The target is the addiction module antidote protein from Cyanophyceae.

Target sequence: MSKKLRNHDEVVFEQLLNPEMAKAYLDVALEEYEQDGDLGFFLEALRNVVEARSGMTSLAEKTGLNRQNLYRVLSPEGNPELRTISLILHHLGYRLSVQPIQS

Starting binder sequence: SEEEFYEALKILKKFLKEGEEEAFDRLFRKVLREFLRLIEEAEEAGDEDLYEKAISAFFRFLLKVKKLLREAEEEEAEEEEEEEE

Modelled complex:
């Protein structure tokens, strides 16, 4: 069981080193959140991208946010404020936007 | 194609429920290679629409598989808690 999860995490991590793949991963994670409401699963995805691209220490340094708080808000039990999500996304080179729902 | 994508997920879920670990691993790796090949072929062909769709399907597959694995672990953990007392 844990071997399968470890293998799965390694596959994902390798792909996230590419910024186009990391962006696509976050897009899909948001789509899954819209379908099932599992915020914790999305927060784990966001943490994976941060760790693959820069690391949590670099995020804390560049945003001025406390590193331990970042681990907490990006945990499955986290509930980060919108401004925190925006700071993380800007660190990764992204910004929030809205799209219309297709009829 | 999308039908093949969803069919692979159904088979993986079945293998996981039945404890067919080697069959699960073989199919998972086969699907991984097929997605990565498709992404590379779309990139080389300059087909941006297929490239984006293939990447999205690839990650949707990976995320759904992770949810299957987490569900299986939660079931095992619940059984252990009931035995502990």
């Amino acid at each position: 069981m844990s071997k399968k999860l470890r293998n799965h995490d390694e596959v994902v991590f390798e792909q996230l080193l590419n910024p186009e793949m990391a962006k696509a991963y976050l897009d899909v994670a948001l789509e899954e959140y819209e379908q099932d409401g599992d915020l914790g699963f999305f927060l784990e995805a966001l943490r994976n991208v941060v760790e693959a691209r820069s690391g949590m220490t670099s995020l804390a340094e560049k945003t001025g946010l406390n590193r331990q708080n970042l681990y907490r808000v990006l945990s499955p039990e986290g509930n980060p404020e919108l401004r925190t999500i925006s700071l993380i996304l800007h660190h990764l080179g992204y910004r929030l936007s809205v799209q219309p729902i297709q009829s | 194609s999308e039908e093949e994508f969803y069919e692979a997920l159904k088979i993986l879920k079945k293998f996981l429920k039945e404890g067919e670990e080697e069959a699960f691993d073989r199919l998972f790796r086969k699907v991984l290679r097929e997605f990565l090949r498709l992404i590379e072929e779309a990139e080389e062909a300059g087909d941006e629409d297929l490239y984006e769709k293939a990447i999205s399907a690839f990650f949707r597959f990976l995320l759904k598989v992770k949810k299957l694995l987490r569900e299986a672990e939660e079931e095992e953990a619940e059984e252990e808690e009931e035995e502990e007392e």

All structures and binding outcomes described here are computed predictions, and none has been measured in an experiment.

The first candidate makes the substitution F59Y in binder helix 3, where F59 lies among target Q15, M21, A24, Y25 and V28. The predicted outcome for engagement of the target is a loss, and the starting design remains the incumbent. The variant cannot be placed reliably on the target, so its contacts are unknown. One possible reason is that this largely nonpolar site has little room for an added hydroxyl, which is also costly to bury without a partner.

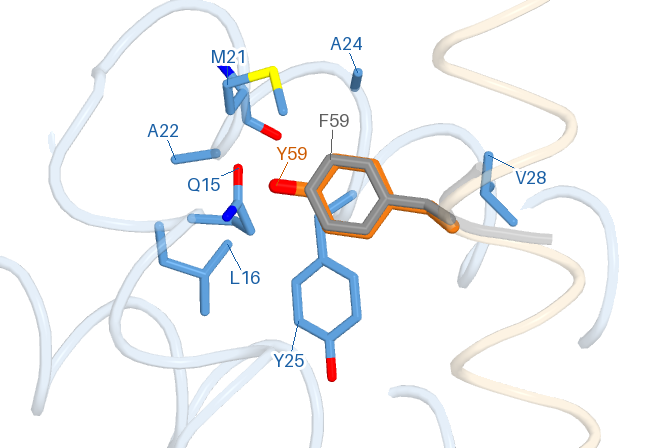
Binder substitution F59Y, with the old side chain in gray, the new one in orange and target Q15, L16, M21, A22, A24, Y25 and V28 in blue. The close-ups each come from a single predicted structure, whose polar contacts are dashed; a bond that most other predictions lack is treated as absent in the text.

The next candidate combines F28L and L36T in helix 2 with K66R in helix 3. Binder F28 contacts target H8, L36 grazes target Q15, and K66 lies against target H8 and F41 while pairing with D9. Carrying these substitutions, the binder is expected to bind no differently from the incumbent, which stays. L28 and T36 make no persistent contact, whereas R66 adds target L5 and a salt bridge to E44 but approaches the like-charged target R47. Gains and losses may cancel.

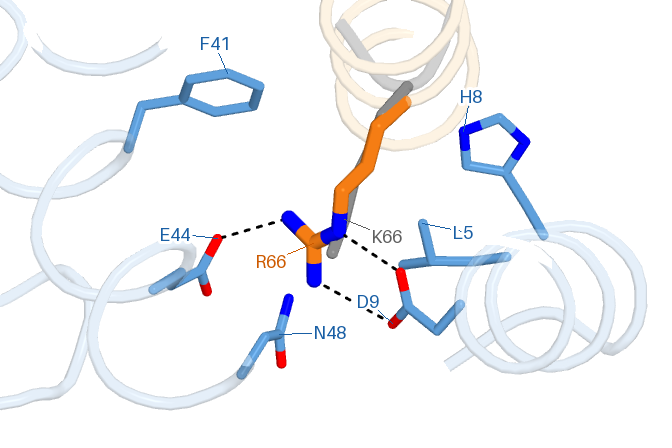
Binder K66R with target L5, H8, D9, F41, E44 and N48.

E21R in helix 2 comes with L69Q and R70V in helix 3. Binder E21 forms a salt bridge with target K4, L69 rests against target K4 and L5, and R70 contacts target F41 and pairs with E44. By the model's reckoning, this variant is a weaker binder than the incumbent, and it is dropped. No dependable bound arrangement emerges. Repulsion from target K4, a polar group beside L5 and removal of the charge facing E44 are all plausible causes, but they cannot be separated.

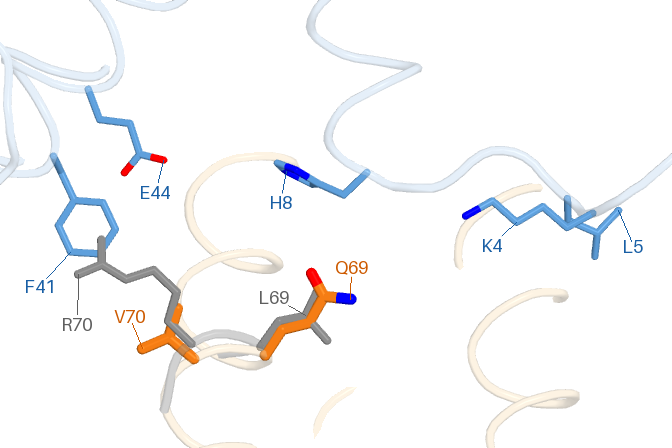
Binder L69Q and R70V with target K4, L5, H8, F41 and E44.

L62I alters a helix 3 leucine that touches target H8, V11 and V12 and has a backbone hydrogen bond with H8. The computed outcome for engagement is no change, so leucine stays. I62 keeps the hydrogen bond and the contacts with H8 and V12 but loses V11. A similarly sized hydrophobic side chain apparently serves about as well.

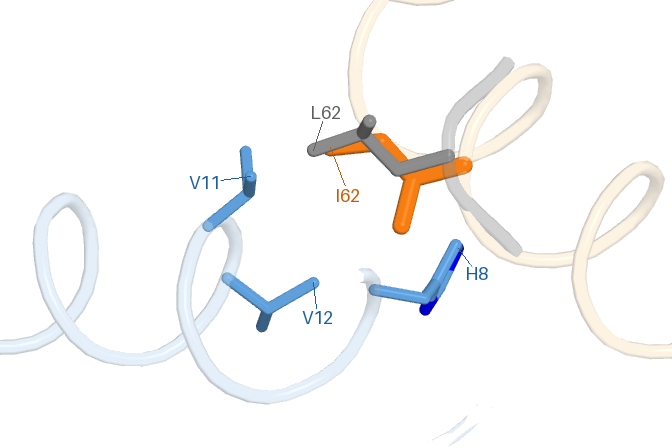
Binder L62I with target H8, V11 and V12.

K64R replaces a helix 3 lysine that forms a salt bridge with target E32. Carrying K64R, the design is predicted to be a stronger binder, and it becomes the incumbent. R64 keeps the same partner, while target H8 gains contact with binder L69 and loses its packing against L62. Arginine's broad guanidinium group may meet the carboxylate with better geometry, although the contacts alone do not explain the gain.

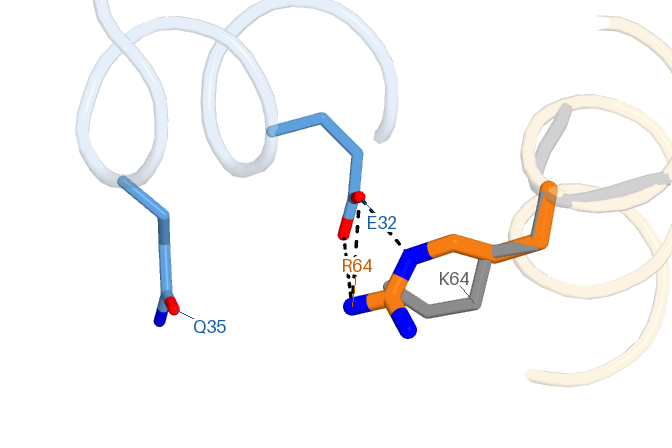
Binder K64R with target E32 and Q35.

On the K64R background, L32H changes a helix 2 residue that rests against target V11. The model rates this variant as good a binder as the incumbent, and it is not adopted. H32 only brushes V11, and target K4 switches its salt bridge from binder E21 to D25. Close hydrophobic contact at position 32 seems to contribute little, or the rearrangement makes up for it.

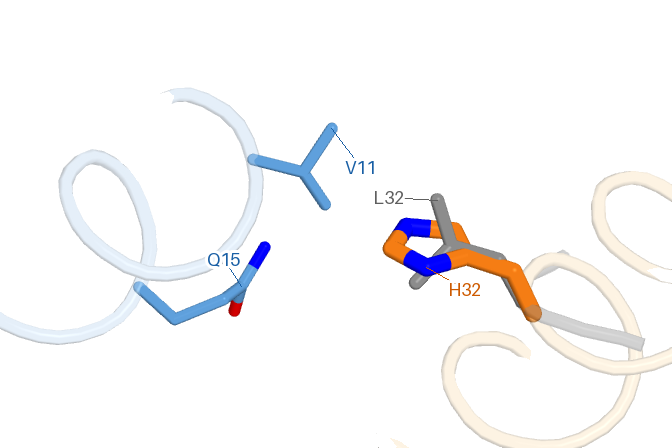
Binder L32H with target V11 and Q15.

Another candidate joins L32N, L62Y and R70K. In the incumbent, L32 touches target V11, L62 meets target V12 and has the backbone hydrogen bond with H8, and R70 pairs with target E44. Predicted engagement is essentially unchanged, and the set is left behind. Y62 hydrogen-bonds to target D9 and contacts V12 and Y25, while N32 and K70 make only glancing contacts. The tyrosine's new interactions may offset those given up.

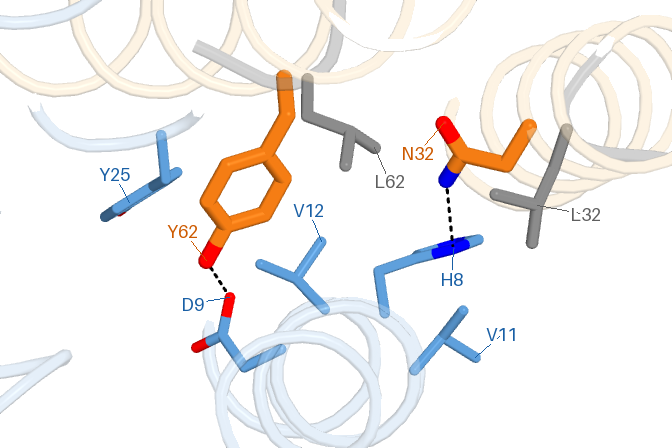
Binder L62Y and L32N with target H8, D9, V11, V12 and Y25.

S56M, R70I and E76R all fall in helix 3, where S56 grazes target V28, R70 pairs with target E44 and E76 just reaches target M1. With these substitutions, the binder is expected to be no different in strength from the incumbent, which is retained. M56 spreads over target A24, D27 and V28, and R76 settles against M1, but I70 only skims L5 and F41. The added packing may balance the lost salt bridge to E44.

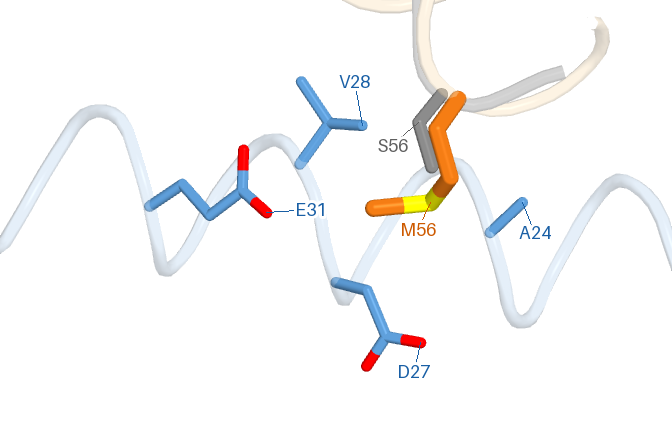
Binder S56M with target A24, D27, V28 and E31.

A72Y enlarges a helix 3 residue that contacts target M1. By the model's reckoning, the variant binds as well as the incumbent, and alanine stays. Y72 still touches only M1. A chain terminus is often mobile and probably offers no pocket to reward the larger ring.

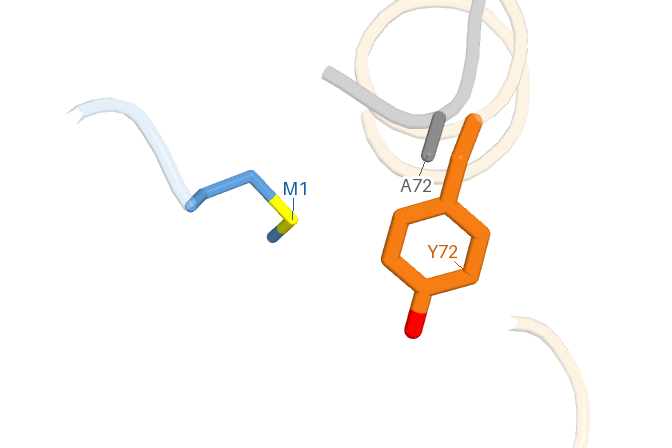
Binder A72Y with target M1.

F28Y adds a hydroxyl to the helix 2 ring that lies against target H8. The predicted outcome for engagement is an improvement, and the incumbent now carries F28Y and K64R. Y28 preserves the ring contact and adds a hydrogen bond to H8. Binder L62 also regains its packing against H8, and K66 reaches target L5. The likely advantage is that histidine offers both an aromatic surface and a polar partner, and tyrosine can use both.

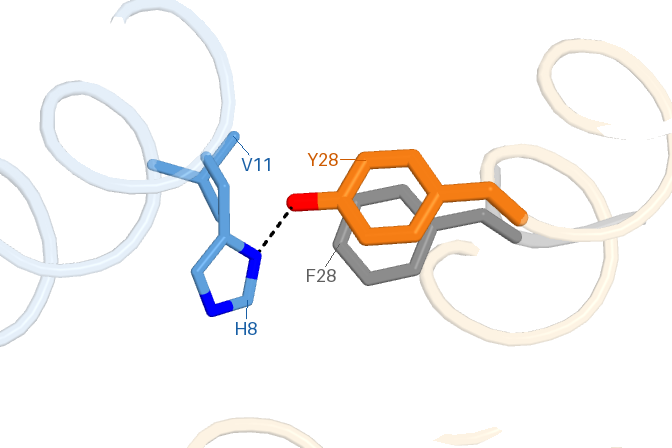
Binder F28Y with target H8 and V11.

F24A and R29K in helix 2 are combined with E79R in helix 3. Binder F24 contacts target K4, while R29 and E79 have no lasting target contact. Carrying this set, the binder is predicted to match the incumbent, which stays. A24 just reaches target L5, and K29 and R79 remain unengaged. Binder L16 gains a backbone hydrogen bond with target K4 and, along with Y28, contacts target L5, perhaps compensating for the missing ring.

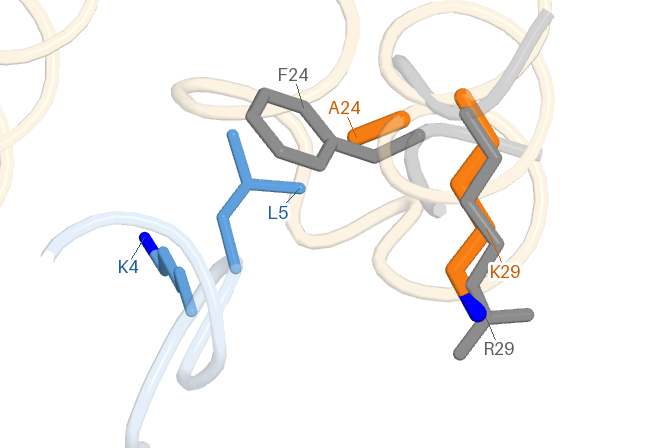
Binder F24A and R29K with target K4 and L5.

S56R lengthens the helix 3 serine that lightly touches target V28. The model finds this variant as good a binder as the incumbent, so it is set aside. R56 lies along V28 and forms a salt bridge with target E31. An exposed ion pair may recover little more than the cost of desolvating and ordering its side chains.

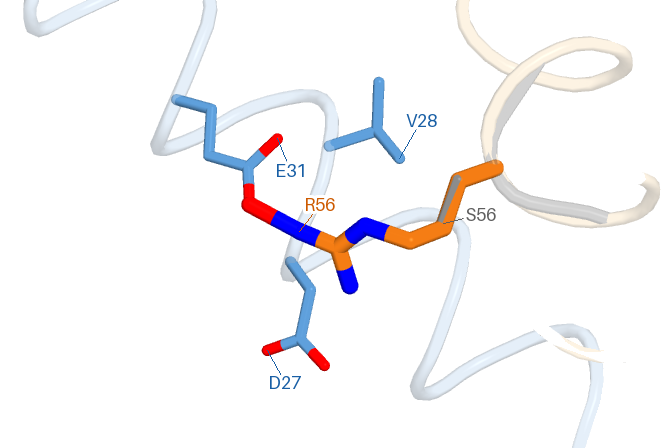
Binder S56R with target D27, V28 and E31.

S56R next appears with E43R in helix 2 and F59A in helix 3. Binder E43 has no stable target contact, S56 grazes target V28, and F59 sits among target Q15, M21, A24, Y25 and V28. The computed outcome for engagement is an improvement, and all three substitutions enter the incumbent. R43 remains unengaged, R56 pairs with target E31, and A59 touches only target A24 and Y25, while binder L62 gains target Q15. A smaller residue at 59 may let the helix seat more comfortably, which would also fit the loss with F59Y. S56R alone makes no clear difference, but the gain cannot be divided among F59A, E43R and their interplay with R56.

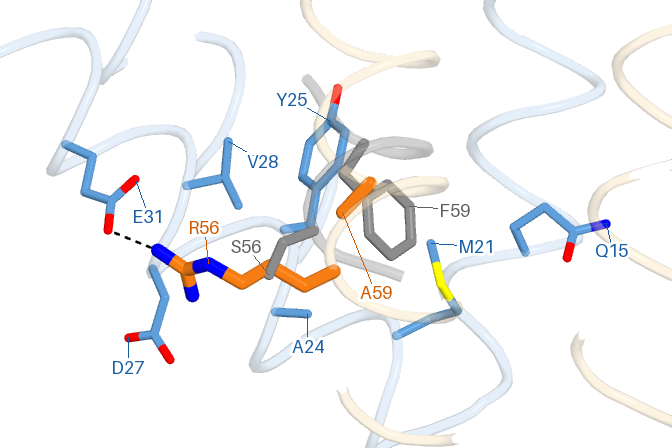
Binder F59A and S56R with target Q15, M21, A24, Y25, D27, V28 and E31.

I11E places a charge in helix 1, at a position with no persistent target contact. Carrying I11E, the binder is expected to bind like the incumbent, and isoleucine is kept. E11 also makes no steady contact, and its distance from the interface probably accounts for the result.

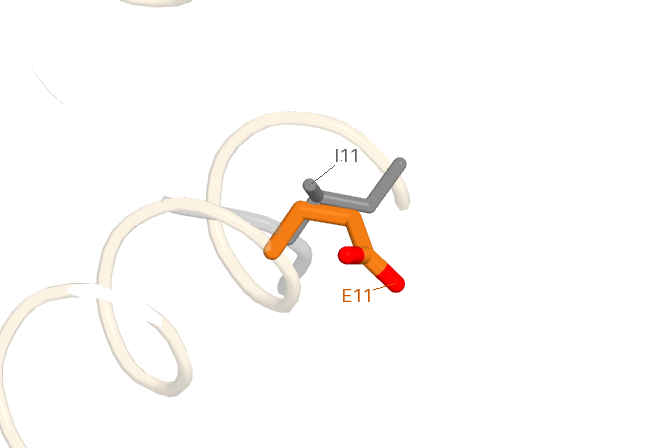
Binder I11E, with no target residue near enough to be drawn.

K67R changes a helix 3 lysine that pairs with target D36 and leans on F41. In the model's estimate, the variant binds as well as the incumbent, and it is not carried forward. R67 retains both interactions and adds salt bridges to target E32 and D38. Lysine may already supply the charge this acidic patch needs, so that sharing it among more partners adds little.

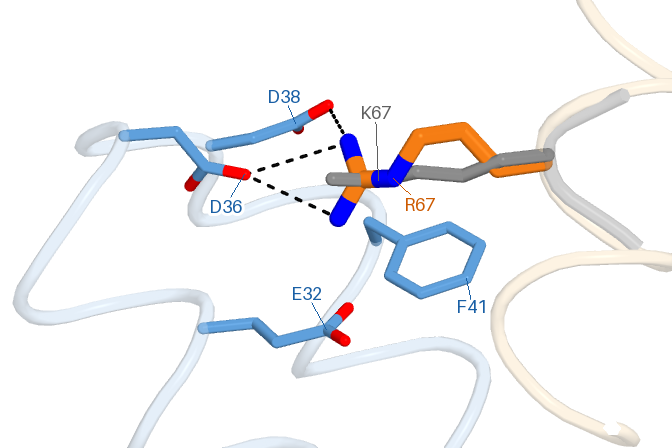
Binder K67R with target E32, D36, D38 and F41.

R70L replaces the helix 3 arginine that now contacts target L5 and pairs with E44. The predicted outcome for engagement is no change, and arginine stays. L70 gives up the salt bridge and rests against target L5 and F41. Hydrophobic contact appears able to stand in for the ion pair at this mixed site.

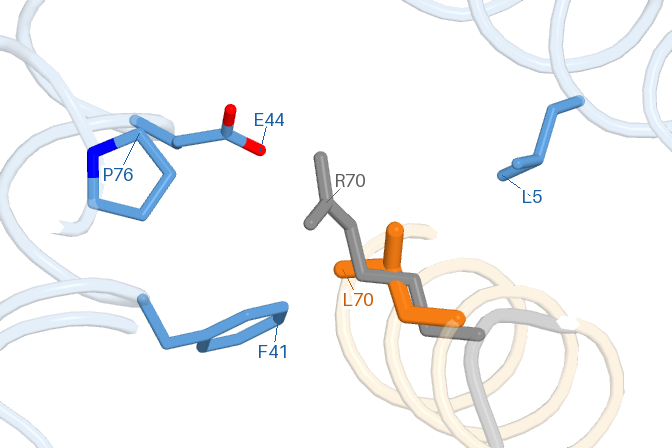
Binder R70L with target L5, F41, E44 and P76.

E52I removes a charge from a helix 3 position with no regular target partner. With E52I, the binder is predicted to be no stronger or weaker than the incumbent, which is kept. I52 finds no partner either, so its added hydrophobic surface probably goes unused.

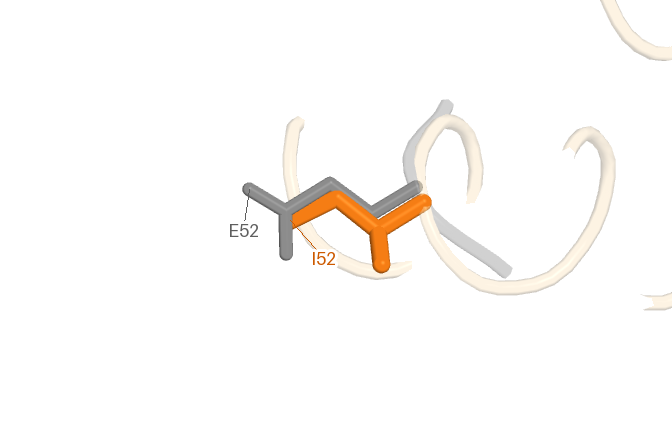
Binder E52I, with no target residue close enough to appear.

F15L in helix 1, E20D in the following binder loop and I55Q in helix 3 are made together. Of the old residues, only I55 consistently touches the target, at M21. By the model's reckoning, the variant is as good a binder as the incumbent, and it is not adopted. Q55 maintains the M21 contact, perhaps through its methylene groups, while L15 and D20 remain unengaged.

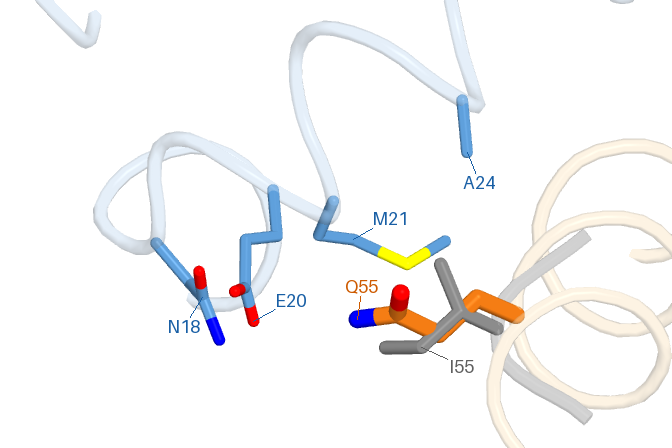
Binder I55Q with target N18, E20, M21 and A24.

E78A trims a glutamate late in helix 3 that has no lasting contact with the target. The computed outcome for engagement is no change, and the incumbent stands. A78 likewise has no partner, suggesting that this position lies outside the binding surface.

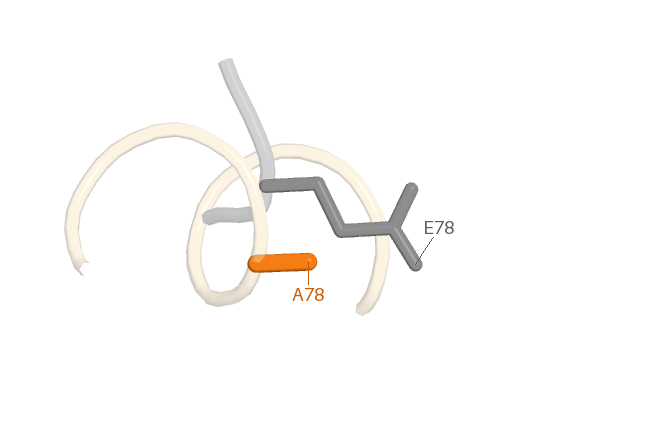
Binder E78A, with no target residue within drawing range.

The best design overall carries F28Y, E43R, S56R, F59A and K64R. It is predicted to bind far better than the starting design, and its interface is modelled with confidence.

Final binder sequence: SEEEFYEALKILKKFLKEGEEEAFDRLYRKVLREFLRLIEEAREAGDEDLYEKAIRAFARFLLRVKKLLREAEEEEAEEEEEEEE

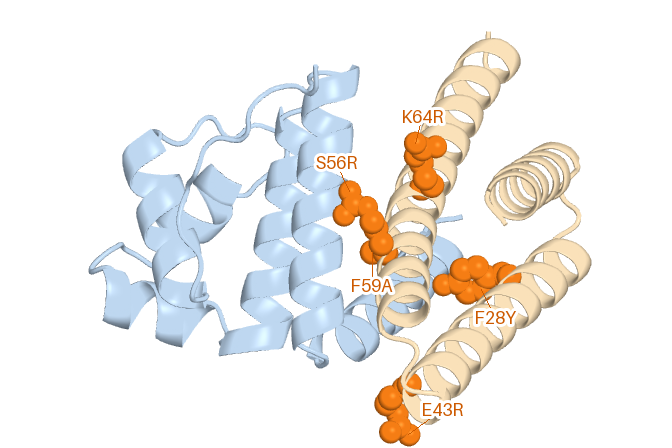
The whole final complex, with the target in pale blue, the binder in pale orange and the side chains that differ from the start as orange spheres.

The predictions favor a binder that lays helix 3 along the target's nonpolar surface. Binder I55 and F58 cover target M21, L62 meets target H8, V12 and Q15, L63 sits among target Y25, V28, A29 and F41, and L69 covers target K4, L5 and H8. Hydrophobic side chains fill these sites, although 58 and 63 are untested and 55 tolerates glutamine in combination. Helix 2 supports this surface, with tyrosine preferred at position 28 for its ring contact and hydrogen bond to target H8. Alanine at 59 is favored in the company of R43 and R56.

Around this core, the predictions favor complementary charge. Binder R56, R60, R64 and K67 face the acidic stretch of target E31, E32 and D36, with arginine preferred over lysine at 64. Binder K66 pairs with target D9, and an acidic residue at 21 or 25 pairs with target K4. Position 70 accepts either arginine or leucine. The changes to avoid are tyrosine at 59 and the combination of E21R, L69Q and R70V. Extra salt bridges or bulk are not enough in themselves, since K67R, A72Y and S56R alone each leave predicted binding about where it was.